# Editing a minibinder against a Flavobacterium LEA-2 protein

The target is a late embryogenesis abundant protein LEA-2 subgroup domain-containing protein from Flavobacterium.

Target sequence: MEGKTILAWLGGAAVVSTLFAFKKKNEFSKVIENMTMDLRNLRNLRLRDFGTPQARVLLDLDIAFHNPTKFDMTIYSAGLITVKQIQLLYKGVLIGNALPKGEGENKFELPAYSNYVIEGITVQLSLVNVVQQFLTGGLDTNVNNYQIHTVVDALGKSWIVKQ

Starting binder: DDDDDDDESEEERRRRLAEEHKLFDQLAIKLLKKIFADNGGITIDVDGDVDVDDDFDEDDFLRLLPRLKAADDQ

The two are predicted to dock like this:
Amino acid sequence: MEGKTILAWLGGAAVVSTLFAFKKKNEFSKVIENMTMDLRNLRNLRLRDFGTPQARVLLDLDIAFHNPTKFDMTIYSAGLITVKQIQLLYKGVLIGNALPKGEGENKFELPAYSNYVIEGITVQLSLVNVVQQFLTGGLDTNVNNYQIHTVVDALGKSWIVKQ
Amino acid sequence: DDDDDDDESEEERRRRLAEEHKLFDQLAIKLLKKIFADNGGITIDVDGDVDVDDDFDEDDFLRLLPRLKAADDQ
């Protein structure tokens, strides 16, 4: 078969591959748009480098993610998703941000109708915001008063998943 | 024209801000210990020694907060 047949076959394969990528992009988008988060725990307050310009206050979170859809977000799609930022809020007020992790920590599988728990996500608290929140409305350790916003970069687009 | 009165050098400004952040950090750590230690459910680990004077004035903290918040937002 001559080069015309090979090029037609390659063109057909490219179309099929492109349609498969669009299908997976659509399924992935539906998972991200409908995914929910639940803050399970706050742990291990750590005060570091006190007395220096690098003073930090760190808090660990345990977060459960739930996929309520029939679509899988599996290991072969994990390289297409990056958790860019996790924000911690108290009664709607931003009090901290998660520290970035290495690329290996970004792998993320969430099969249809499943939960995935990530434990030990480290958040750096904004001392100014924490103090201001305490002075104006109080602050406690009740996880039901906290919210998680996650910024996910995927498919050339940024998504915000809110609790 | 010398009617510009507050001629703070860059080094003096950096030193003043560092001292203000230190006071703010001390108050914030004391507050965080009160919130988390009083609730009893969360361990607190402090790296290094902190000598927080029990007499420090919370009014100084309230005076500092707007300046530190403005700097933090930049």

Every structure and outcome here is a computer prediction, untested by experiment.

## Candidate 1

Q: True or false: His21→Tyr with Leu31→Met weakens the starting binder's predicted binding.

A: False, it strengthens, and this becomes the template, the best design so far. Both edits sit in the binder's second helix. Position 21 makes no lasting contact either way, while Met31 inherits leucine's place against target Val131 and Phe134. The binder's Phe56 and Leu62 newly reach target Phe134 and Leu135, which may explain the gain.

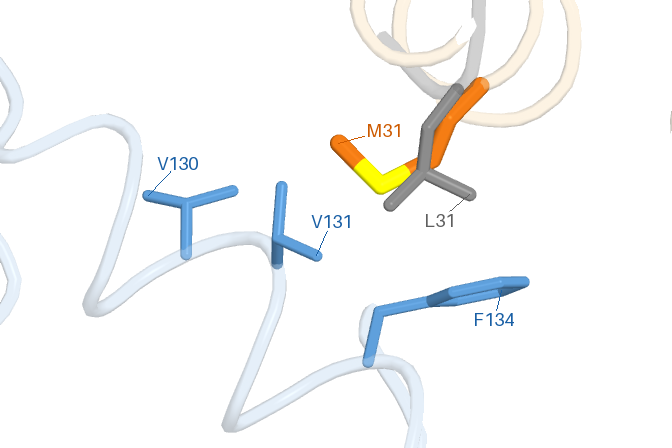
Leu31→Met beside target Val130, Val131 and Phe134, with the old side chain gray, the new one orange and target residues blue. Here and below, any dashes link polar atoms that lie close in one sampled model; the description keeps to bonds found in a majority of the models.

## Candidate 2

Q: With Phe36→Tyr, Asp47→Arg, Glu58→Ala and Lys69→Asp, how would the binder fare?

A: Likely far worse than the template, with no reliable pose predicted. The template's Phe36 touches target Leu45, Leu59 and Thr141, Glu58 meets Leu135, and Lys69 hydrogen-bonds to Gln132. Replacing Asp47 puts a positive charge beside target Arg48, possibly a repulsion, though any of the edits could be responsible.

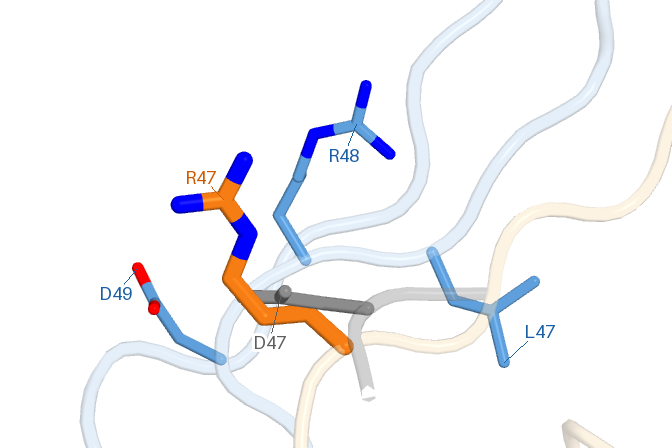
Asp47→Arg with target Leu47, Arg48 and Asp49.

## Candidate 3

Q: Good or bad for predicted binding: Asp25→Ser with Ile44→Val?

A: Very bad; no convincing complex forms. In the template, helical Asp25 touches target Phe50 and hydrogen-bonds to Gly51's backbone, while Ile44, on the binder's strand, rests on target Leu45 and Leu47. Both side chains shrink, but these contacts alone don't explain so large a drop.

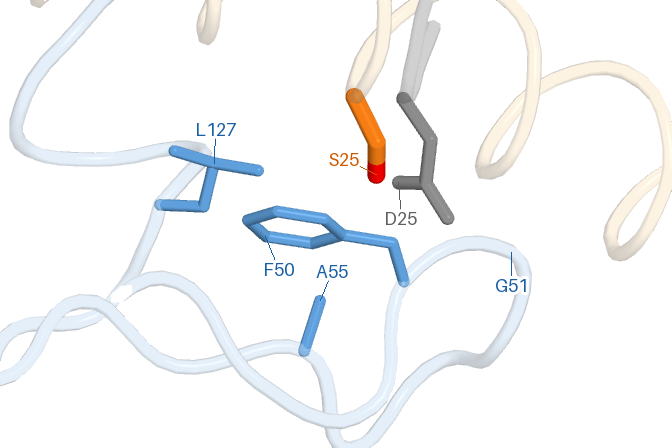
Asp25→Ser with target Phe50, Gly51, Ala55 and Leu127.

## Candidate 4

Q: True or false: Ala28→Val, Met31→Arg, Glu58→Leu and Leu62→Val weaken predicted binding.

A: True, severely, leaving the pose uncertain. All four positions face hydrophobic target residues: 28 meets Leu127, 31 meets Val131 and Phe134, and 58 and 62 meet Leu135. Burying arginine's charge at 31 is a plausible cause, though it isn't tested alone.

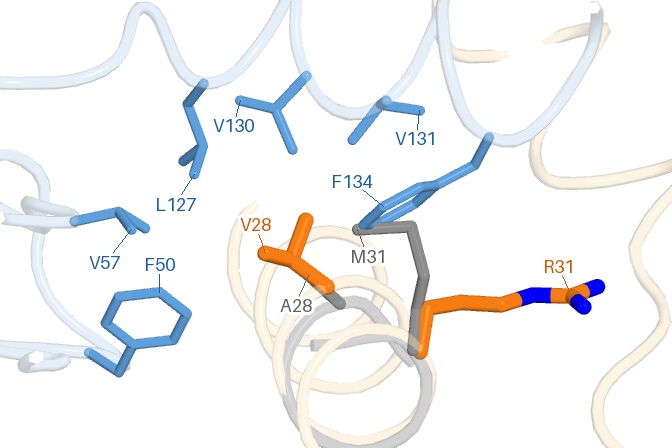
Ala28→Val and Met31→Arg with target Phe50, Val57, Leu127, Val130, Val131 and Phe134.

## Candidate 5

Q: How would a binder carrying Asp25→Ser, Ile44→Val, Asp45→Glu and Leu62→Arg compare with the template?

A: Likely better, and all four edits carry forward. Glu45 preserves the backbone hydrogen bonds to target Leu45 and Leu47 and the salt bridge to Arg48. Arg62 still lies against target Leu135, Val44 keeps Leu45, and Ser25 only grazes the target. Ser25 and Val44 fared badly in candidate 3, so their effect appears to depend on the accompanying edits.

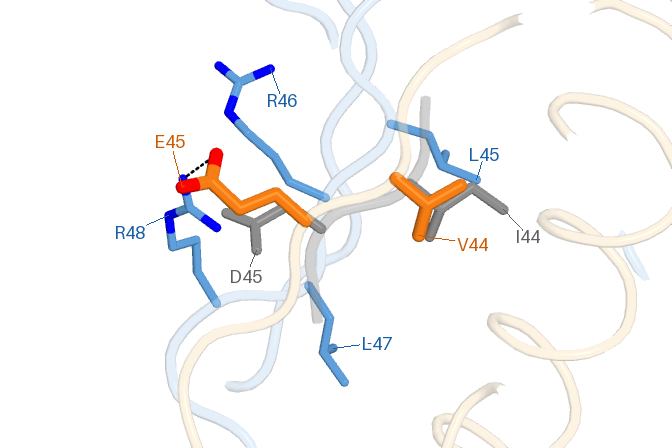
Asp45→Glu and Ile44→Val with target Leu45, Arg46, Leu47 and Arg48.

## Candidate 6

Q: Is Leu32→Met with Ile35→Leu good or bad for predicted binding?

A: Bad, so the template stays. In the second helix, Met32 reaches beyond target Leu45 to Leu47, Val57 and Val130, while Leu35 keeps Phe134 and Leu139 but loses Asp140. Wider contact is no guarantee of improvement; these hydrophobic sites may be particular about shape.

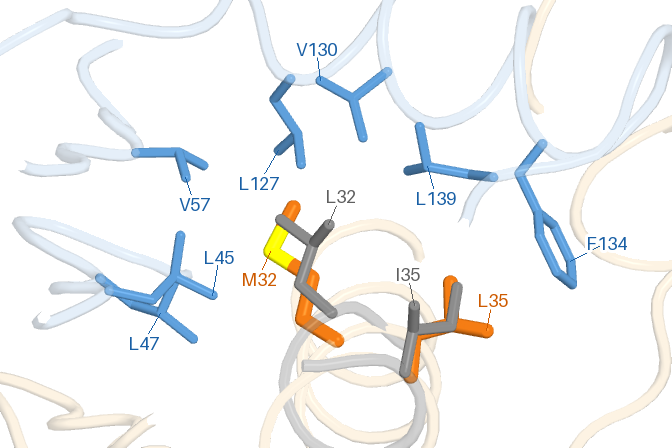
Leu32→Met and Ile35→Leu with target Leu45, Leu47, Val57, Leu127, Val130, Phe134 and Leu139.

## Candidate 7

Q: True or false: Ile35→Lys, Phe36→Trp, Asp47→His and Leu65→Thr weaken predicted binding.

A: True, by a wide margin, and no dependable pose emerges. Lysine brings charge to a site against target Phe134 and Leu139, and tryptophan adds bulk near Leu59 and Thr141. The template's Asp47 salt bridge to target Arg48 and Leu65 packing against Val128 and Gln132 are also at stake. Any could matter.

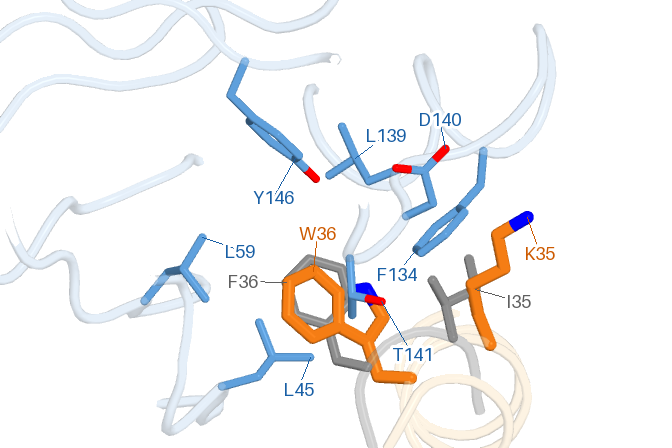
Phe36→Trp and Ile35→Lys with target Leu45, Leu59, Phe134, Leu139, Asp140, Thr141 and Tyr146.

## Candidate 8

Q: Were the binder to carry Phe36→Leu, Glu45→Tyr, Val46→Ala and Leu65→Ser, how would it fare?

A: Likely much worse, with no settled placement on the target. Positions 36, 46 and 65 shrink where they met target Leu59, Leu47 and Val128, respectively, and Tyr45 cannot form a salt bridge with Arg48. Lost packing and lost charge pairing may both contribute.

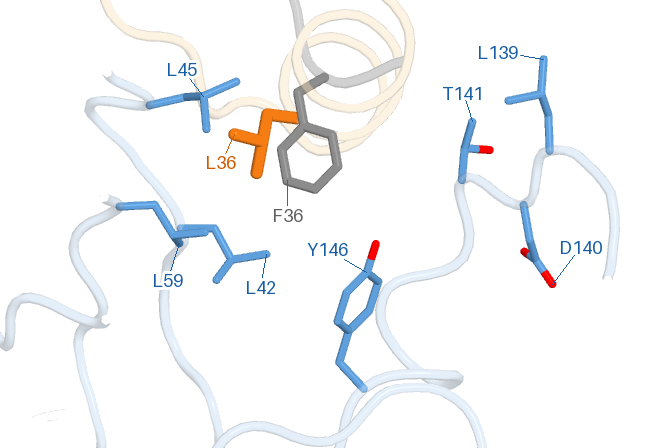
Phe36→Leu with target Leu42, Leu45, Leu59, Leu139, Asp140, Thr141 and Tyr146.

## Candidate 9

Q: Good or bad for modelled binding: Met31→Leu, Ile35→Val, Glu45→Arg and Lys69→Arg?

A: Very bad, and the pose is unresolved. Leu31 restores the starting residue, Val35 offers less surface to target Phe134 and Leu139, and Arg69 keeps a positive charge near Gln132. The charge reversal at 45, facing target Arg48, is the likeliest suspect.

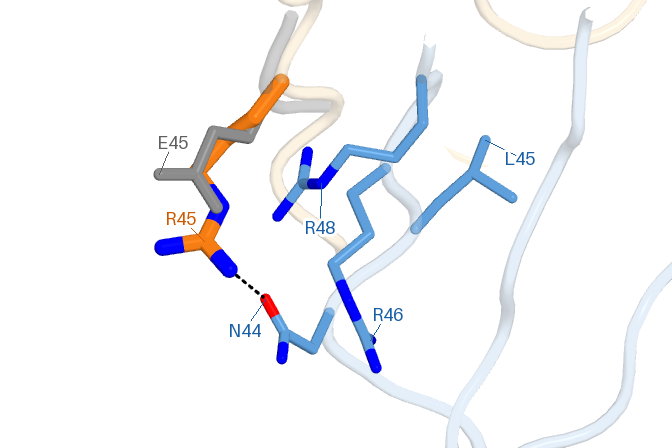
Glu45→Arg with target Asn44, Leu45, Arg46 and Arg48.

## Candidate 10

Q: True or false: Met31→Ile, Leu32→Ala, Asp47→Met and Phe56→Asn lower predicted affinity.

A: True, sharply, with no trustworthy pose. The template's Met31 and loop residue Phe56 both touch target Phe134, Leu32 touches Leu45, and Asp47 pairs with Arg48. Giving up hydrophobic surface and an acid together probably costs too much.

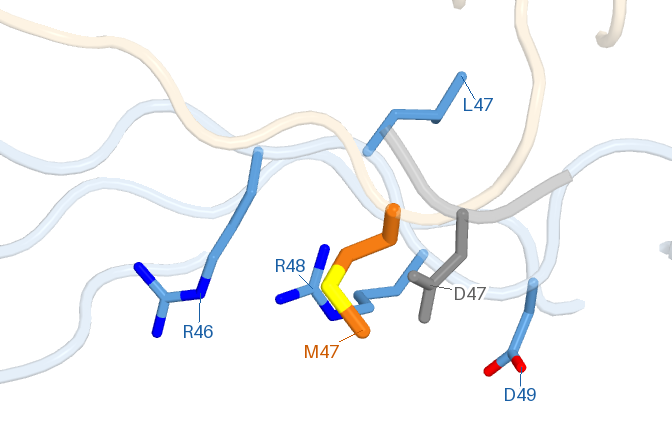
Asp47→Met, laid onto the template's pose, with target Arg46, Leu47, Arg48 and Asp49.

## Candidate 11

Q: How would the binder fare with Lys33→Glu, Val44→Ile, Glu45→Gln and Leu65→Tyr?

A: Likely far worse, without a credible complex. Lys33 only brushes target Leu45, and isoleucine has been tolerated at 44. Suspicion falls more on Gln45, which lacks the charge to pair with target Arg48, and Tyr65, which may crowd Val128 and Gln132.

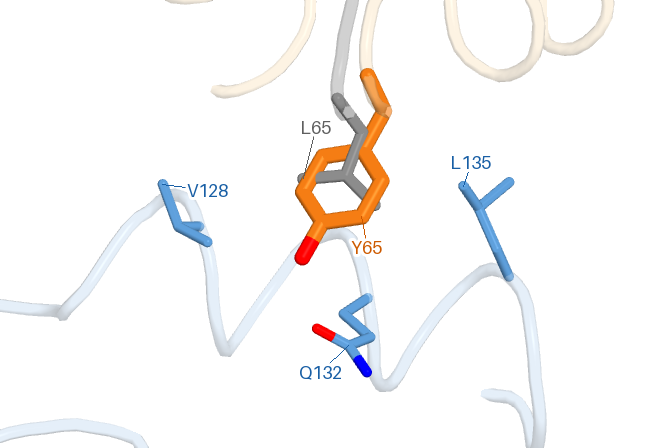
Leu65→Tyr, laid onto the template's pose, with target Val128, Gln132 and Leu135.

## Candidate 12

Q: Good or bad for predicted binding: Ile29→Ala?

A: Good, and it joins the template. In the second helix, Ile29 touches target Leu45, Leu47 and Val57; alanine meets Phe50 instead. The binder's Ala18 and Tyr21 now reach target Pro53, and Tyr21 hydrogen-bonds to Ala55's backbone. The smaller side chain may let the helix settle better against this target loop.

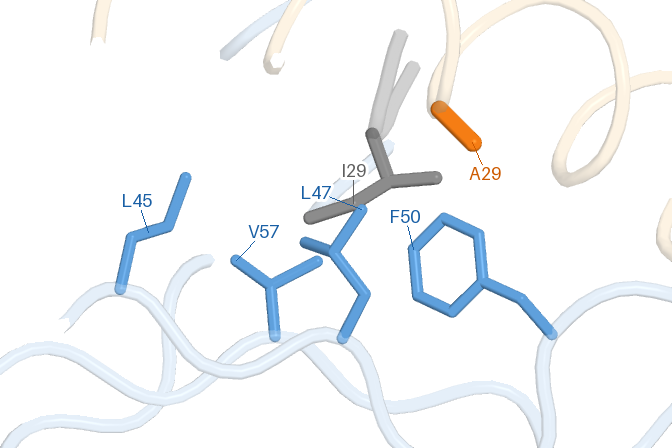
Ile29→Ala with target Leu45, Leu47, Phe50 and Val57.

## Candidate 13

Q: True or false: Leu32→Ala with Lys69→Glu makes a weaker predicted binder.

A: True, much weaker. Position 32 trades target Val57 for Leu47, and the binder's Tyr21 loses its bond to Ala55. Glu69, in the third helix, still touches target Val128 and hydrogen-bonds to Gln132, but packs against it less. Alanine may underfill its hydrophobic site, though the charge reversal could also contribute.

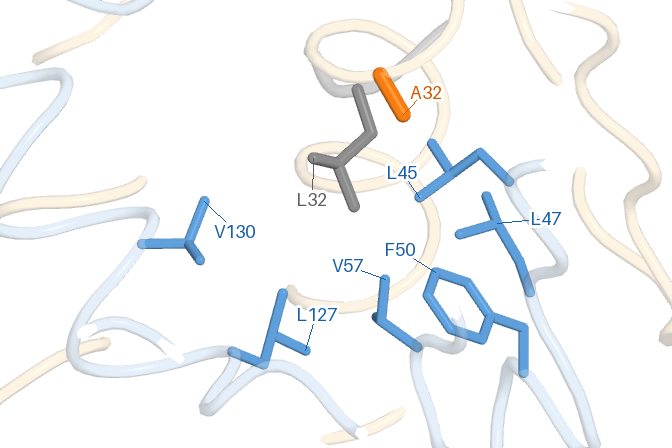
Leu32→Ala with target Leu45, Leu47, Phe50, Val57, Leu127 and Val130.

## Candidate 14

Q: Were the binder given Ile42→Ala, Gly48→Pro, Phe56→Lys and Glu58→Asn, how would it compare?

A: Likely far worse than the template. Loop position 42 lets go of target Leu42, Arg43 and Thr141, position 56 leaves Phe134, and Asn58 only skims Phe134 and Leu135. Pro48 loses glycine's faint touch on target Phe50. The binder's Asp47 also loses its backbone bond to target Leu47, perhaps because the neighboring proline restricts the loop.

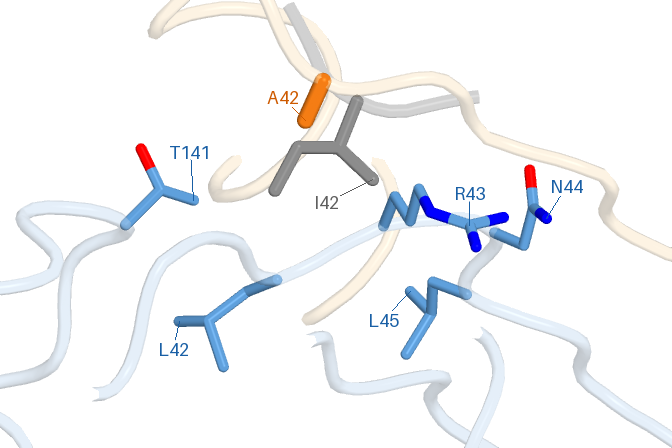
Ile42→Ala with target Leu42, Arg43, Asn44, Leu45 and Thr141.

## Candidate 15

Q: Is Ala18→Gln good or bad for predicted binding?

A: Neither, and the template stands. Ala18, in the second helix, touches target Pro53, whereas glutamine just grazes Gly51. The binder's Tyr21 shifts from target Ala55 and Leu127 toward Gly51 and Thr52. This edge of the interface seems able to rearrange at little cost.

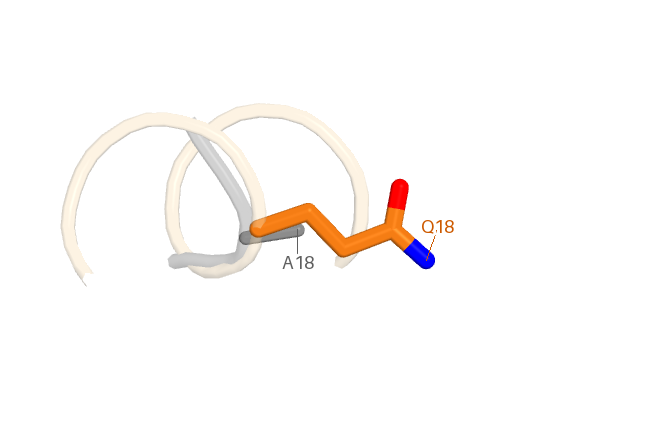
Ala18→Gln, with the old binder laid onto the new pose and no target residue close enough to draw.

## Candidate 16

Q: True or false: Lys22→Arg, Val52→Glu, Phe61→Leu and Asp72→Gln weaken predicted binding.

A: False, it strengthens, and all four are kept. In the third helix, Leu61 maintains phenylalanine's contacts with target Val131 and Leu135. Position 72, previously just brushing target Val128, now hydrogen-bonds to Pro53's backbone. Arg22 loosens lysine's contact with target Gly51 and Thr52, and position 52 stays off the interface. The new bond may help, but no edit is isolated.

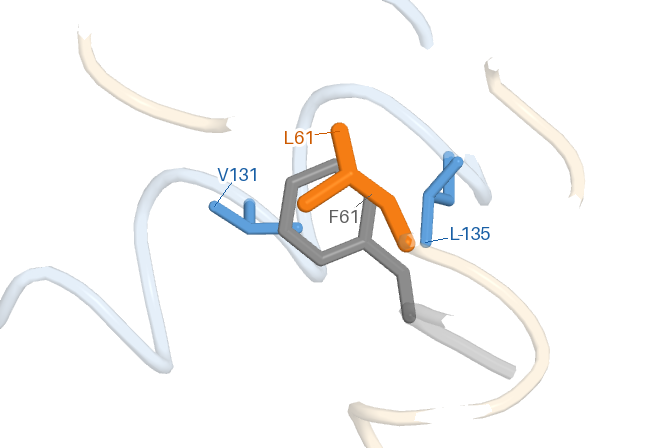
Phe61→Leu with target Val131 and Leu135.

## The final design

Candidate 16 is the best overall, with a confidently modelled interface and far better predicted binding than the start.

Final binder: DDDDDDDESEEERRRRLAEEYRLFSQLAAKMLKKIFADNGGITVEVDGDVDEDDDFDEDDLRRLLPRLKAAQDQ

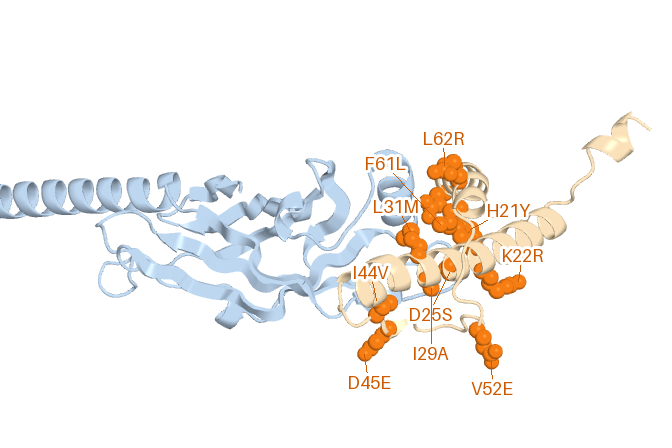
The final complex, with the target pale blue, the binder pale orange and side chains that differ from the start as orange spheres.

## What this target wants

The predictions favor hydrophobic cover for the target helix bearing Leu127, Val128, Val131, Phe134 and Leu135, supplied by the binder's Phe24, Ala28, Met31, Ile35, Phe56, Leu61 and Leu65. The binder's Leu32, Phe36 and Ile42 extend that cover toward target Leu45, Leu139 and Thr141.

They also favor backbone pairing of binder positions 43, 45 and 47 with target Leu45 and Leu47, with acids at 45 and 47 near target Arg48. Small alanine is preferred to isoleucine at binder position 29, and Lys69 and Gln72 offer hydrogen bonds to target Gln132 and Pro53.

The predictions disfavor charge at binder positions 31 and 35, loss of either acid, shrinking Leu32 or Ile42, and replacing Phe36 or Leu65. Those warnings come from combined edits, so the blame on any one position remains an inference.